This site on a Bacteroidota acylphosphatase poses a mixed chemical problem. An exposed β-strand offers backbone groups that need hydrogen-bond partners, while the helix beside it intersperses hydrophobic side chains with charges of both signs. A nanobody has to cover the greasy parts without stranding the polar ones. The structures and outcomes that follow all come from a model's predictions, and none was measured at the bench.

Target: MIAYKIIVKGKVQGVFYRANTLQKAKSLKLNGTVCNLKNGDVLIIAEGLKKDLDELILWCKTGPRLAVVENVIVEDIKPQGFADFKITH

Starting nanobody: QVQLQESGGGLVQPGGSLRLSCAASGRTSYIRDASWFRQAPGKEREFVATAYEDDGGTFYADSVQGRFTVSRDNAKNTVYLQMNSLKPEDTAVYYCAILARISGNIYSLYWGQGTQVTVSS

Computed backbone of the complex, before any changes:
Amino acid sequence: MIAYKIIVKGKVQGVFYRANTLQKAKSLKLNGTVCNLKNGDVLIIAEGLKKDLDELILWCKTGPRLAVVENVIVEDIKPQGFADFKITH
Amino acid sequence: QVQLQESGGGLVQPGGSLRLSCAASGRTSYIRDASWFRQAPGKEREFVATAYEDDGGTFYADSVQGRFTVSRDNAKNTVYLQMNSLKPEDTAVYYCAILARISGNIYSLYWGQGTQVTVSS
Repeated sequence: MIAYKIIVKGKVQGVFYRANTLQKAKSLKLNGTVCNLKNGDVLIIAEGLKKDLDELILWCKTGPRLAVVENVIVEDIKPQGFADFKITH
Repeated sequence: QVQLQESGGGLVQPGGSLRLSCAASGRTSYIRDASWFRQAPGKEREFVATAYEDDGGTFYADSVQGRFTVSRDNAKNTVYLQMNSLKPEDTAVYYCAILARISGNIYSLYWGQGTQVTVSS
């Protein structure tokens, strides 16, 4: 069990990024959260198996169709014990 | 900036072998993890293998376990995928992806353009 803090930069808000992240994370059986930041970034906290987290960050570069992703920044963090994956505000 | 260049793809008969390389160039000070992914026509991209940092372990998708070997040469900033006992279902564009350090425990994700592997029956 490991965890990532993921910052997605670009034109990533207002394009269904959070909803699509939720769908992808659930398909990978990852737990955590996704939210919009005031600076225009999307913040994802995700925990699970390394292989599934690596698949998530690769997906983050593409994102949903309307997103224009400029960078994906990944930080190692301690797992927090999330029970599900949720959109937060 | 980091740029990745994959090579070693091509056409091979079932049962054959290929060795893919992924060379990282640019301002790379440290490559944490290096992974291979593949995407066949009409299918979603799937995980193949990861070589973890230093002398850390490796991890493989079930579909390639025992046939593929991932390795890395940190002195050359190069990641390899040795593919043996190739099957038609291994036909795909193969991509490498790396996490490269920006600062402390913070990394940026980079990936290459892909190299085509075709296994014809």

Numbering runs sequentially along each chain, without an antibody scheme. At the start, the nanobody's CDR3 lies along the target strand, with Asn105, Tyr107 and Leu109 pairing backbone to backbone with target Asp76, Val74 and Val72, respectively. In CDR1, Arg32 forms a salt bridge with target Asp76, and Asp33 with target Lys50. All mutations are in the nanobody, and each mutant is built from and compared with the best design so far, the incumbent.

## Mutant 1: positions 28 and 105

Valine in place of Thr28 and glycine in place of Asn105 are predicted to strengthen binding greatly, and this becomes the incumbent. Position 28, in CDR1, makes no steady contact either way. Gly105 keeps the backbone pairing with target Asp76 but loses asparagine's additional hydrogen bond. The pose shifts: Asp33 trades target Lys50 for Lys61, which also gains a hydrogen bond from Ser35 and packing from framework Phe37. Glycine's flexibility may permit the move, though neither mutation is tested alone.

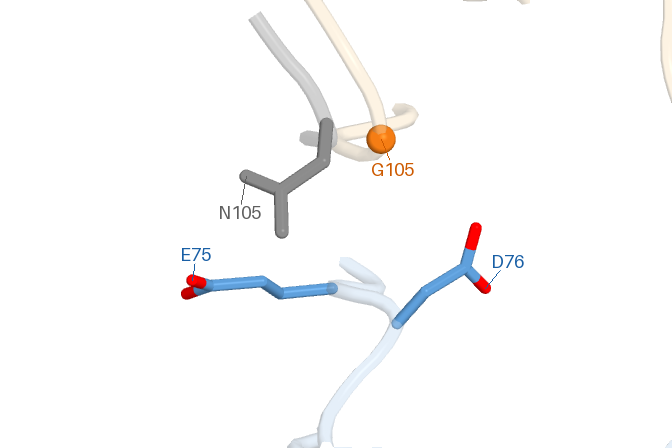
Glycine in place of Asn105 near target Glu75 and Asp76, with the old side chain gray, the new residue orange and target residues blue. Only one of the repeated predictions is pictured each time, with dashes for its possible hydrogen bonds; the text goes by what most predictions agree on, which may be fewer bonds.

## Mutant 2: positions 35, 50 and 52

With glutamate in place of Ser35, valine in place of Thr50 and phenylalanine in place of Tyr52, predicted affinity is much lower. No reliable pose emerges, so explanations rest on the old contacts. In CDR2, Thr50 grazes target Leu58 and Tyr52 rests against target Asp54. Glutamate might seem a natural partner for target Lys61, but may be too long for serine's space.

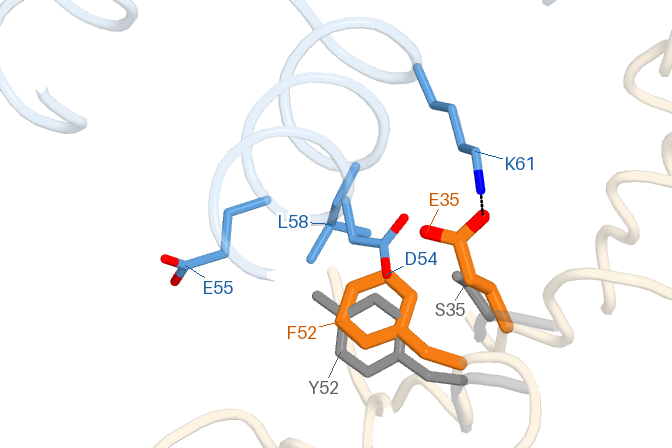
Glutamate in place of Ser35 and phenylalanine in place of Tyr52, with target Asp54, Glu55, Leu58 and Lys61.

## Mutant 3: positions 99 and 106

The calculation strongly disfavors asparagine in place of Leu99 with leucine in place of Ile106, and cannot settle on a complex. These CDR3 residues ordinarily lie against target Val74 and Glu75, respectively. A polar amide is probably a poor cover for valine, although losing isoleucine's strand-favoring β-branch could also matter.

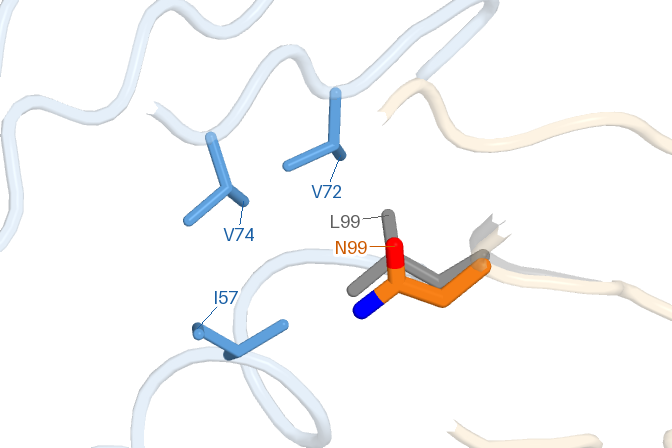
Asparagine in place of Leu99, overlaid on the incumbent's pose, near target Ile57, Val72 and Val74.

## Mutant 4: positions 33 and 106

Serine in place of Asp33, together with lysine in place of Ile106, is predicted to weaken binding. Lys106 packs against target Glu75 as isoleucine does, without forming a salt bridge. Target Lys61 loses its salt bridge to position 33 and its contacts with Ser35 and Phe37, and now has the nanobody's like-charged Arg45 nearby. A few new contacts elsewhere apparently fail to compensate.

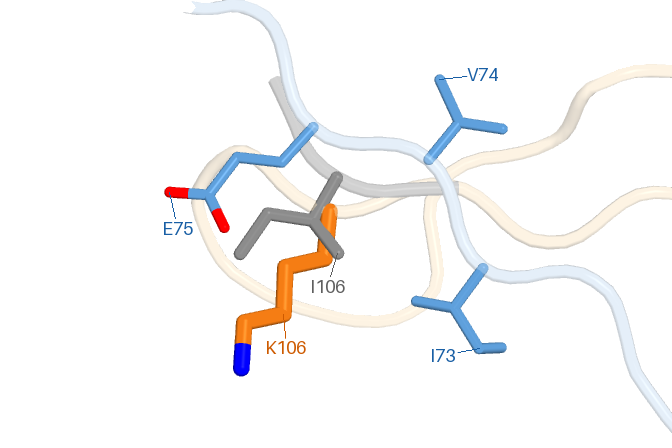
Lysine in place of Ile106, beside target Ile73, Val74 and Glu75.

## Mutant 5: positions 35 and 109

A mutant with asparagine in place of Ser35 and tryptophan in place of Leu109 is predicted to bind far more weakly. Its placement is uncertain. Leu109 normally fits against target Lys61 and Val72 while its backbone bonds to Asn71 and Val72. An indole could pry that pairing apart, and asparagine may not reproduce serine's hydrogen bond to Lys61.

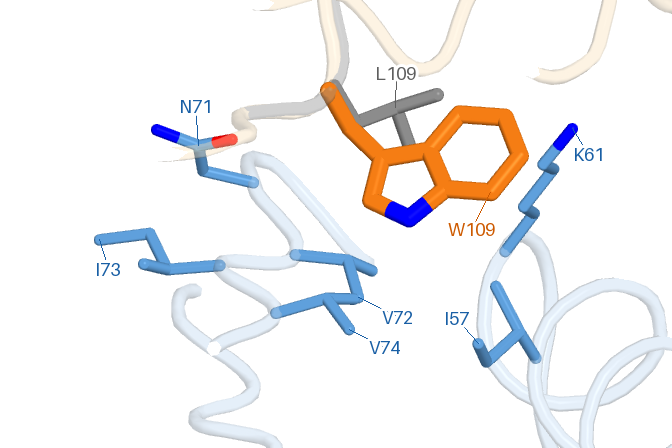
Tryptophan in place of Leu109, overlaid on the incumbent's pose, amid target Ile57, Lys61 and Asn71 through Val74.

## Mutant 6: positions 35 and 107

Methionine in place of Ser35 and arginine in place of Tyr107 are predicted to destabilize the complex severely, leaving no dependable structure. Methionine has no hydroxyl to offer target Lys61. Arginine could in principle keep the backbone pairing with target Val74, but is a doubtful substitute for the ring that covers it.

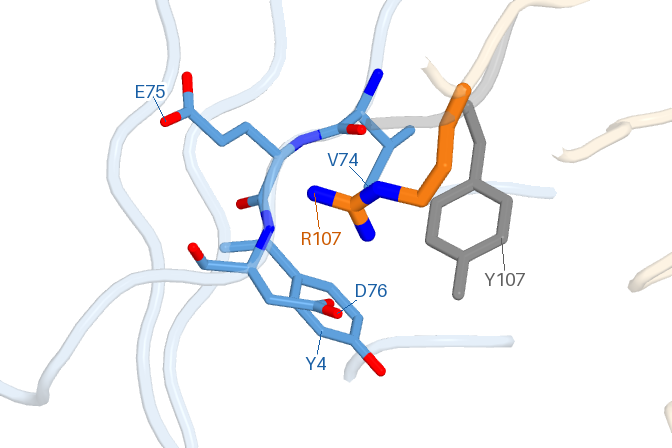
Arginine in place of Tyr107, overlaid on the incumbent's pose, near target Tyr4, Val74, Glu75 and Asp76.

## Mutant 7: positions 32, 105 and 107

Predicted affinity is far lower with tyrosine in place of Arg32, valine in place of Gly105 and phenylalanine in place of Tyr107. The model finds no convincing arrangement. Arg32 hydrogen-bonds to and packs against target Tyr4, and makes a salt bridge with Asp76 that tyrosine cannot. Valine may also restrict the backbone at 105, so little can be concluded about the missing hydroxyl at 107.

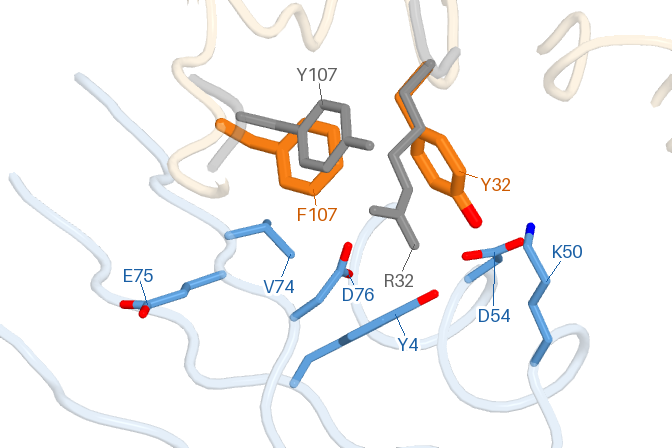
Tyrosine in place of Arg32 and phenylalanine in place of Tyr107, overlaid on the incumbent's pose, with target Tyr4, Lys50, Asp54 and Val74 through Asp76.

## Mutant 8: positions 32 and 109

Lysine in place of Arg32 and valine in place of Leu109 are heavily disfavored by the calculation. Both are conservative, yet no clear pose survives. Lysine keeps the charge but lacks the flat guanidinium suited to engaging target Tyr4 and Asp76 together. Valine may fall short of target Lys61 and Val72.

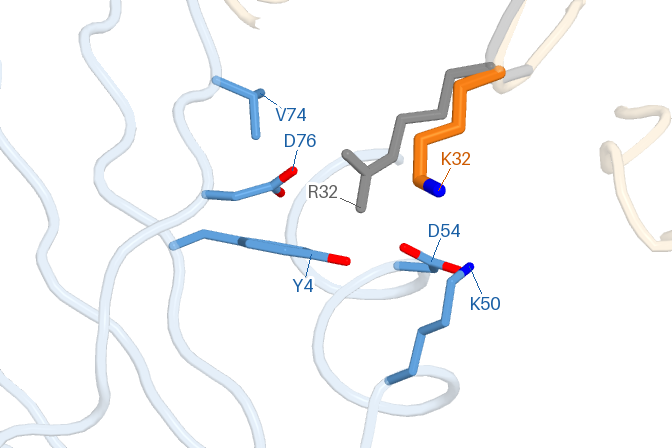
Lysine in place of Arg32, overlaid on the incumbent's pose, near target Tyr4, Lys50, Asp54, Val74 and Asp76.

## Mutant 9: positions 28, 32 and 105

Threonine in place of Val28, tyrosine in place of Arg32 and serine in place of Gly105 are predicted to weaken binding sharply. The geometry is unresolved. Since Val28 has no steady target contact, suspicion falls on the lost charge at 32 or the added side chain at 105, both next to target Asp76.

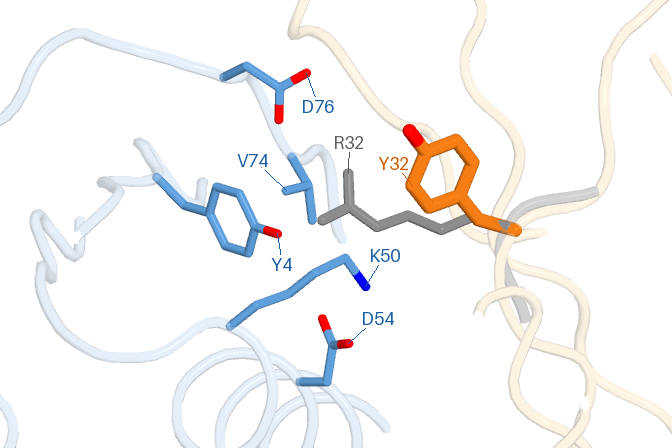
Tyrosine in place of Arg32, overlaid on the incumbent's pose, with target Tyr4, Lys50, Asp54, Val74 and Asp76.

## Mutant 10: positions 50, 99 and 109

Given isoleucine in place of Thr50, phenylalanine in place of Leu99 and proline in place of Leu109, the nanobody is predicted to bind much more weakly. It docks in no trustworthy way. Proline is the obvious suspect, lacking the amide hydrogen used in strand pairing with target Val72. The larger side chains might also crowd target Leu58 and Val74.

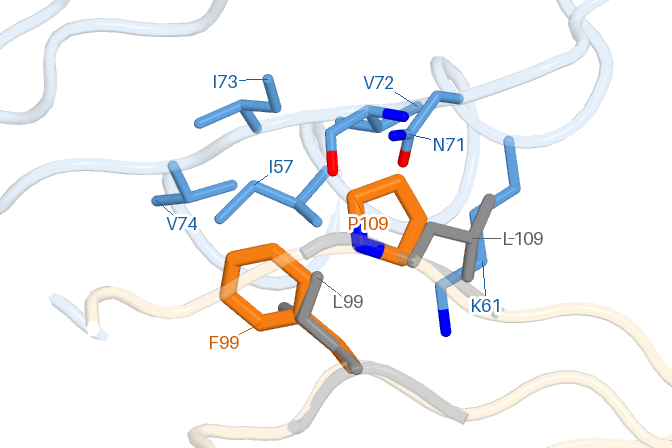
Proline in place of Leu109 and phenylalanine in place of Leu99, overlaid on the incumbent's pose, with target Ile57, Lys61 and Asn71 through Val74.

## Mutant 11: positions 33, 107 and 108

Glycine in place of Asp33, histidine in place of Tyr107 and isoleucine in place of Ser108 give a much lower predicted affinity. With no credible pose, one can only note what is given up: the carboxylate that pairs with target Lys61, the larger ring over Val74, and the hydroxyl suited to bonding with Asn71.

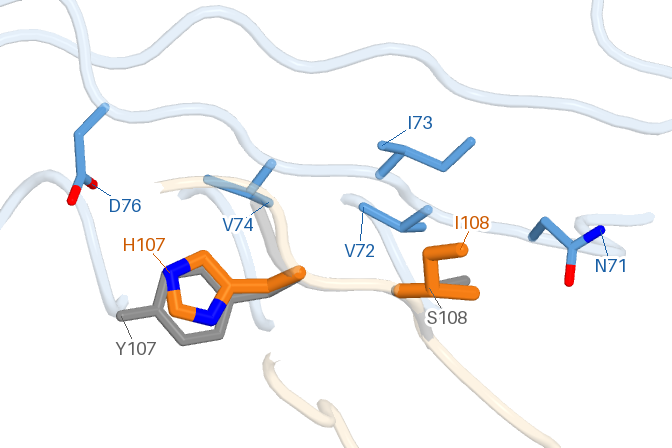
Histidine in place of Tyr107 and isoleucine in place of Ser108, with target Asn71 through Val74 and Asp76.

## Mutant 12: positions 29, 55 and 99

Glycine in place of Ser29, serine in place of Asp55 and methionine in place of Leu99 are predicted to stabilize the complex, and all carry forward in the new incumbent. Positions 29 and 55 make no steady target contact before or after. Met99 reaches target Val72 as well as Val74, plausibly because its unbranched chain can stretch across both. Meanwhile Arg32 loses its Tyr4 packing and Asp76 salt bridge, pairing instead with target Asp54.

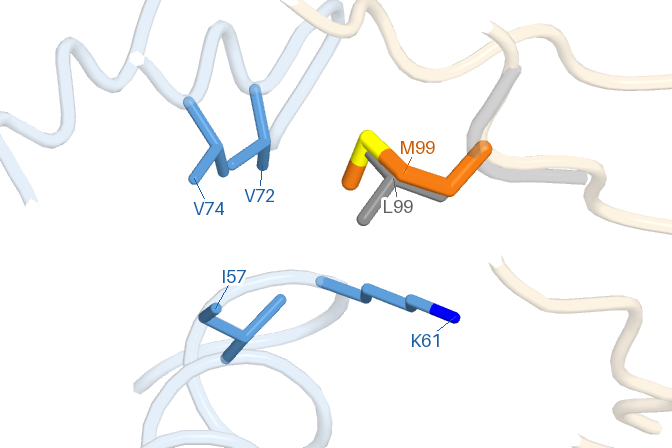
Methionine in place of Leu99, among target Ile57, Lys61, Val72 and Val74.

## Mutant 13: positions 99 and 106

Predicted affinity is lower with leucine in place of Met99 and threonine in place of Ile106. Leucine retains target Val74 but loses Val72, and threonine merely brushes the strand where isoleucine packs against Glu75. Either loss could outweigh a new salt bridge from the nanobody's Glu53 to target Lys50.

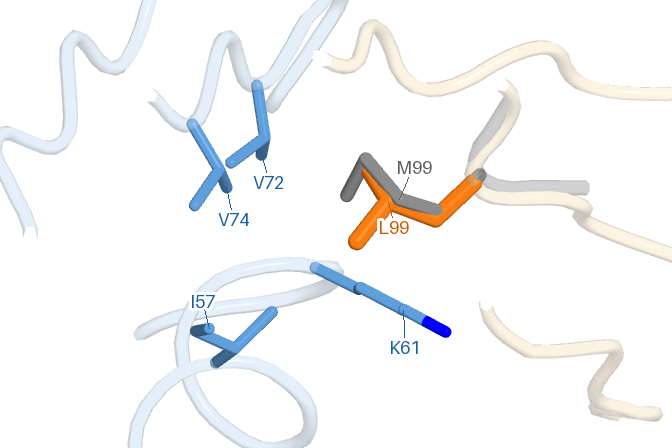
Leucine in place of Met99, among target Ile57, Lys61, Val72 and Val74.

## Mutant 14: positions 32 and 107

Tyrosine in place of Arg32 plus leucine in place of Tyr107 is strongly disfavored by the calculation, which yields no firm binding mode. Tyrosine relieves the like-charge approach to target Lys50 but forfeits the salt bridge to target Asp54. Leucine may also support the backbone pairing with target Val74 less well.

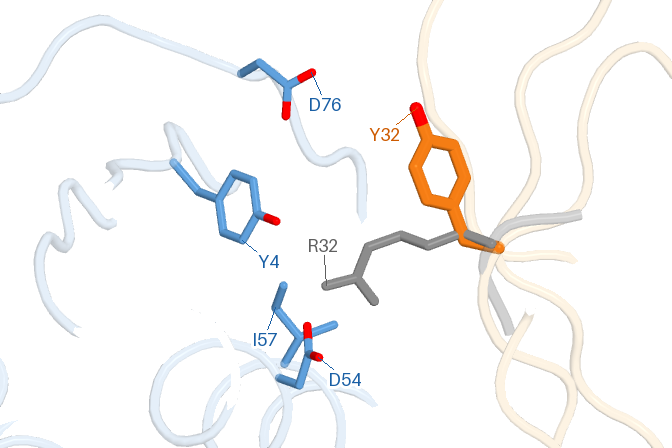
Tyrosine in place of Arg32, overlaid on the incumbent's pose, near target Tyr4, Asp54, Ile57 and Asp76.

## Mutant 15: positions 52 and 99

Arginine in place of Tyr52 and isoleucine in place of Met99 are predicted to weaken binding. Arg52 packs on target Asp54, like tyrosine, but gains no salt bridge, and Arg32 switches from that aspartate back to Asp76. Ile99 touches target Lys61 instead of the two valines, again suggesting that methionine's reach matters.

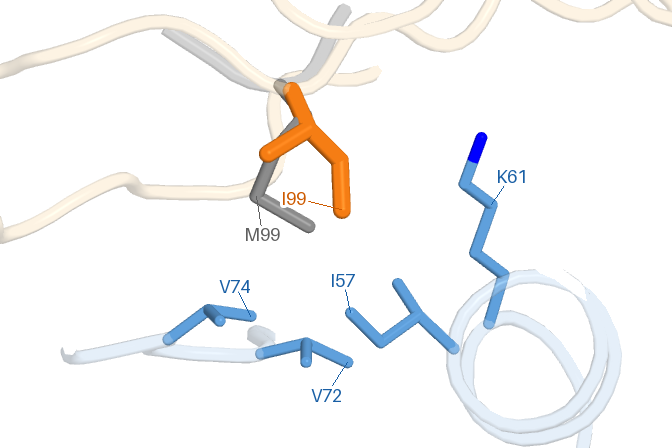
Isoleucine in place of Met99, near target Ile57, Lys61, Val72 and Val74.

## Mutant 16: positions 50 and 106

The complex is predicted to be greatly destabilized by aspartate in place of Thr50 and tryptophan in place of Ile106. The contacts explain this poorly. Asp50 packs on target Leu58 and forms a salt bridge with Lys61, while Trp106 covers target Ile73 as well as Glu75. Ser108 does lose its hydrogen bond to target Asn71, and burying a carboxylate beside leucine may be costly.

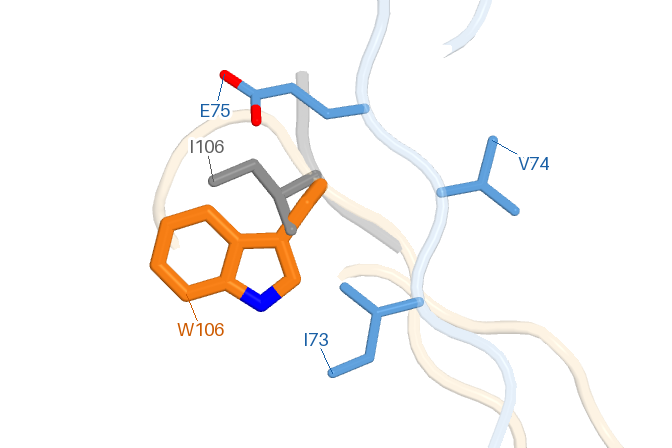
Tryptophan in place of Ile106, beside target Ile73, Val74 and Glu75.

## Mutant 17: positions 57 and 104

With serine in place of Gly57 and arginine in place of Gly104, the nanobody is predicted to bind more tightly and becomes the incumbent. Neither position, in CDR2 and CDR3 respectively, steadily touches the target before or after. The nanobody's own Asp54, however, gains a salt bridge to target Lys50. The effect is presumably indirect, perhaps through stiffer loops.

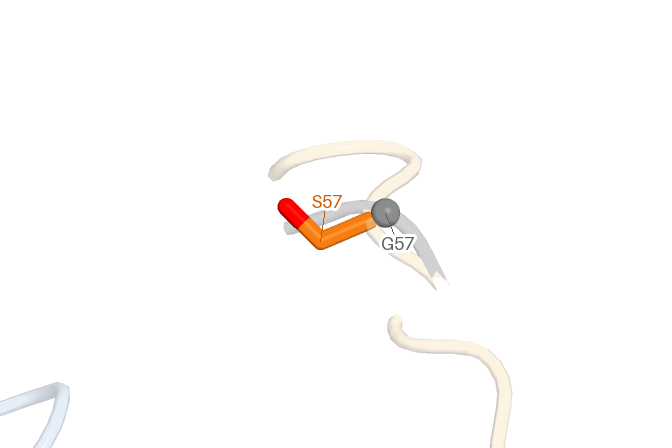
Serine in place of Gly57, with no target residue close enough to be drawn.

## Mutant 18: positions 32 and 35

Leucine in place of Arg32 and glycine in place of Ser35 make predicted affinity much lower, and the pose becomes indeterminate. The new residues can supply neither the salt bridge to target Asp54 nor the side-chain hydrogen bond to target Lys61, so the helix probably loses its polar anchors.

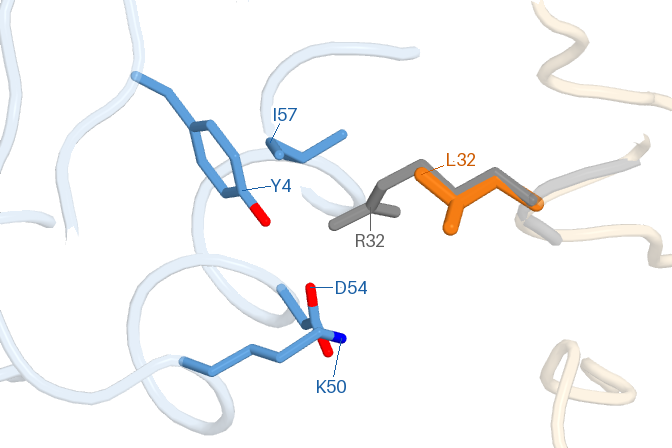
Leucine in place of Arg32, overlaid on the incumbent's pose, near target Tyr4, Lys50, Asp54 and Ile57.

## What the target asks of a binder

The best design overall is mutant 17, which carries Val28, Gly29, Ser55, Ser57, Met99, Arg104 and Gly105. It has a confidently modelled interface and is predicted to bind far more tightly than the starting nanobody.

Final nanobody: QVQLQESGGGLVQPGGSLRLSCAASGRVGYIRDASWFRQAPGKEREFVATAYEDSGSTFYADSVQGRFTVSRDNAKNTVYLQMNSLKPEDTAVYYCAIMARISRGIYSLYWGQGTQVTVSS

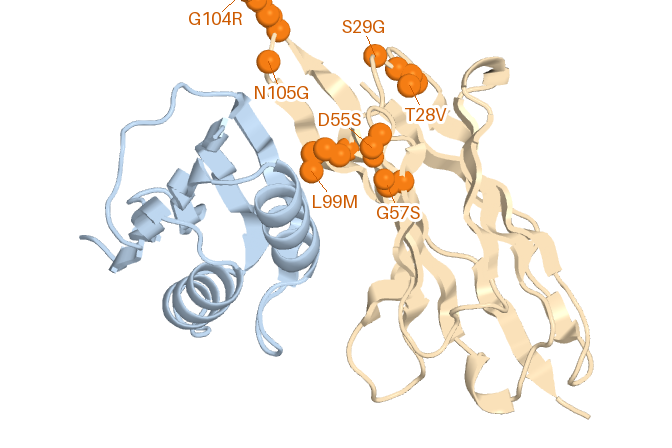
The final complex, with the target pale blue, the nanobody pale orange and side chains that differ from the start as orange spheres.

The predictions favor a CDR3 that extends the target's sheet, with Gly105, Tyr107 and Leu109 pairing with target Asp76, Val74 and Val72. Around that backbone they favor a long, flexible hydrophobe, Met99, across the two valines, a branched Ile106 against target Glu75, and a small hydroxyl, Ser108, for target Asn71.

On the helix, they favor surrounding target Lys61 with an acid (Asp33), a small polar residue (Ser35) and nonpolar packing (Phe37, Leu109, Trp111). Target Asp54 takes Arg32 and Tyr52, and target Leu58 takes Phe47 and Thr50. The nanobody's Asp54 and Glu44 add salt bridges to target Lys50 and Arg65.

Because mutations always come in groups, individual blame remains an inference. Still, the calculation disfavors every mutant that replaces Arg32, Asp33, Ser35, Ile106, Tyr107 or Leu109. It argues against proline in the paired strand, a polar residue at 99, and adding a charge merely because an opposite one lies nearby.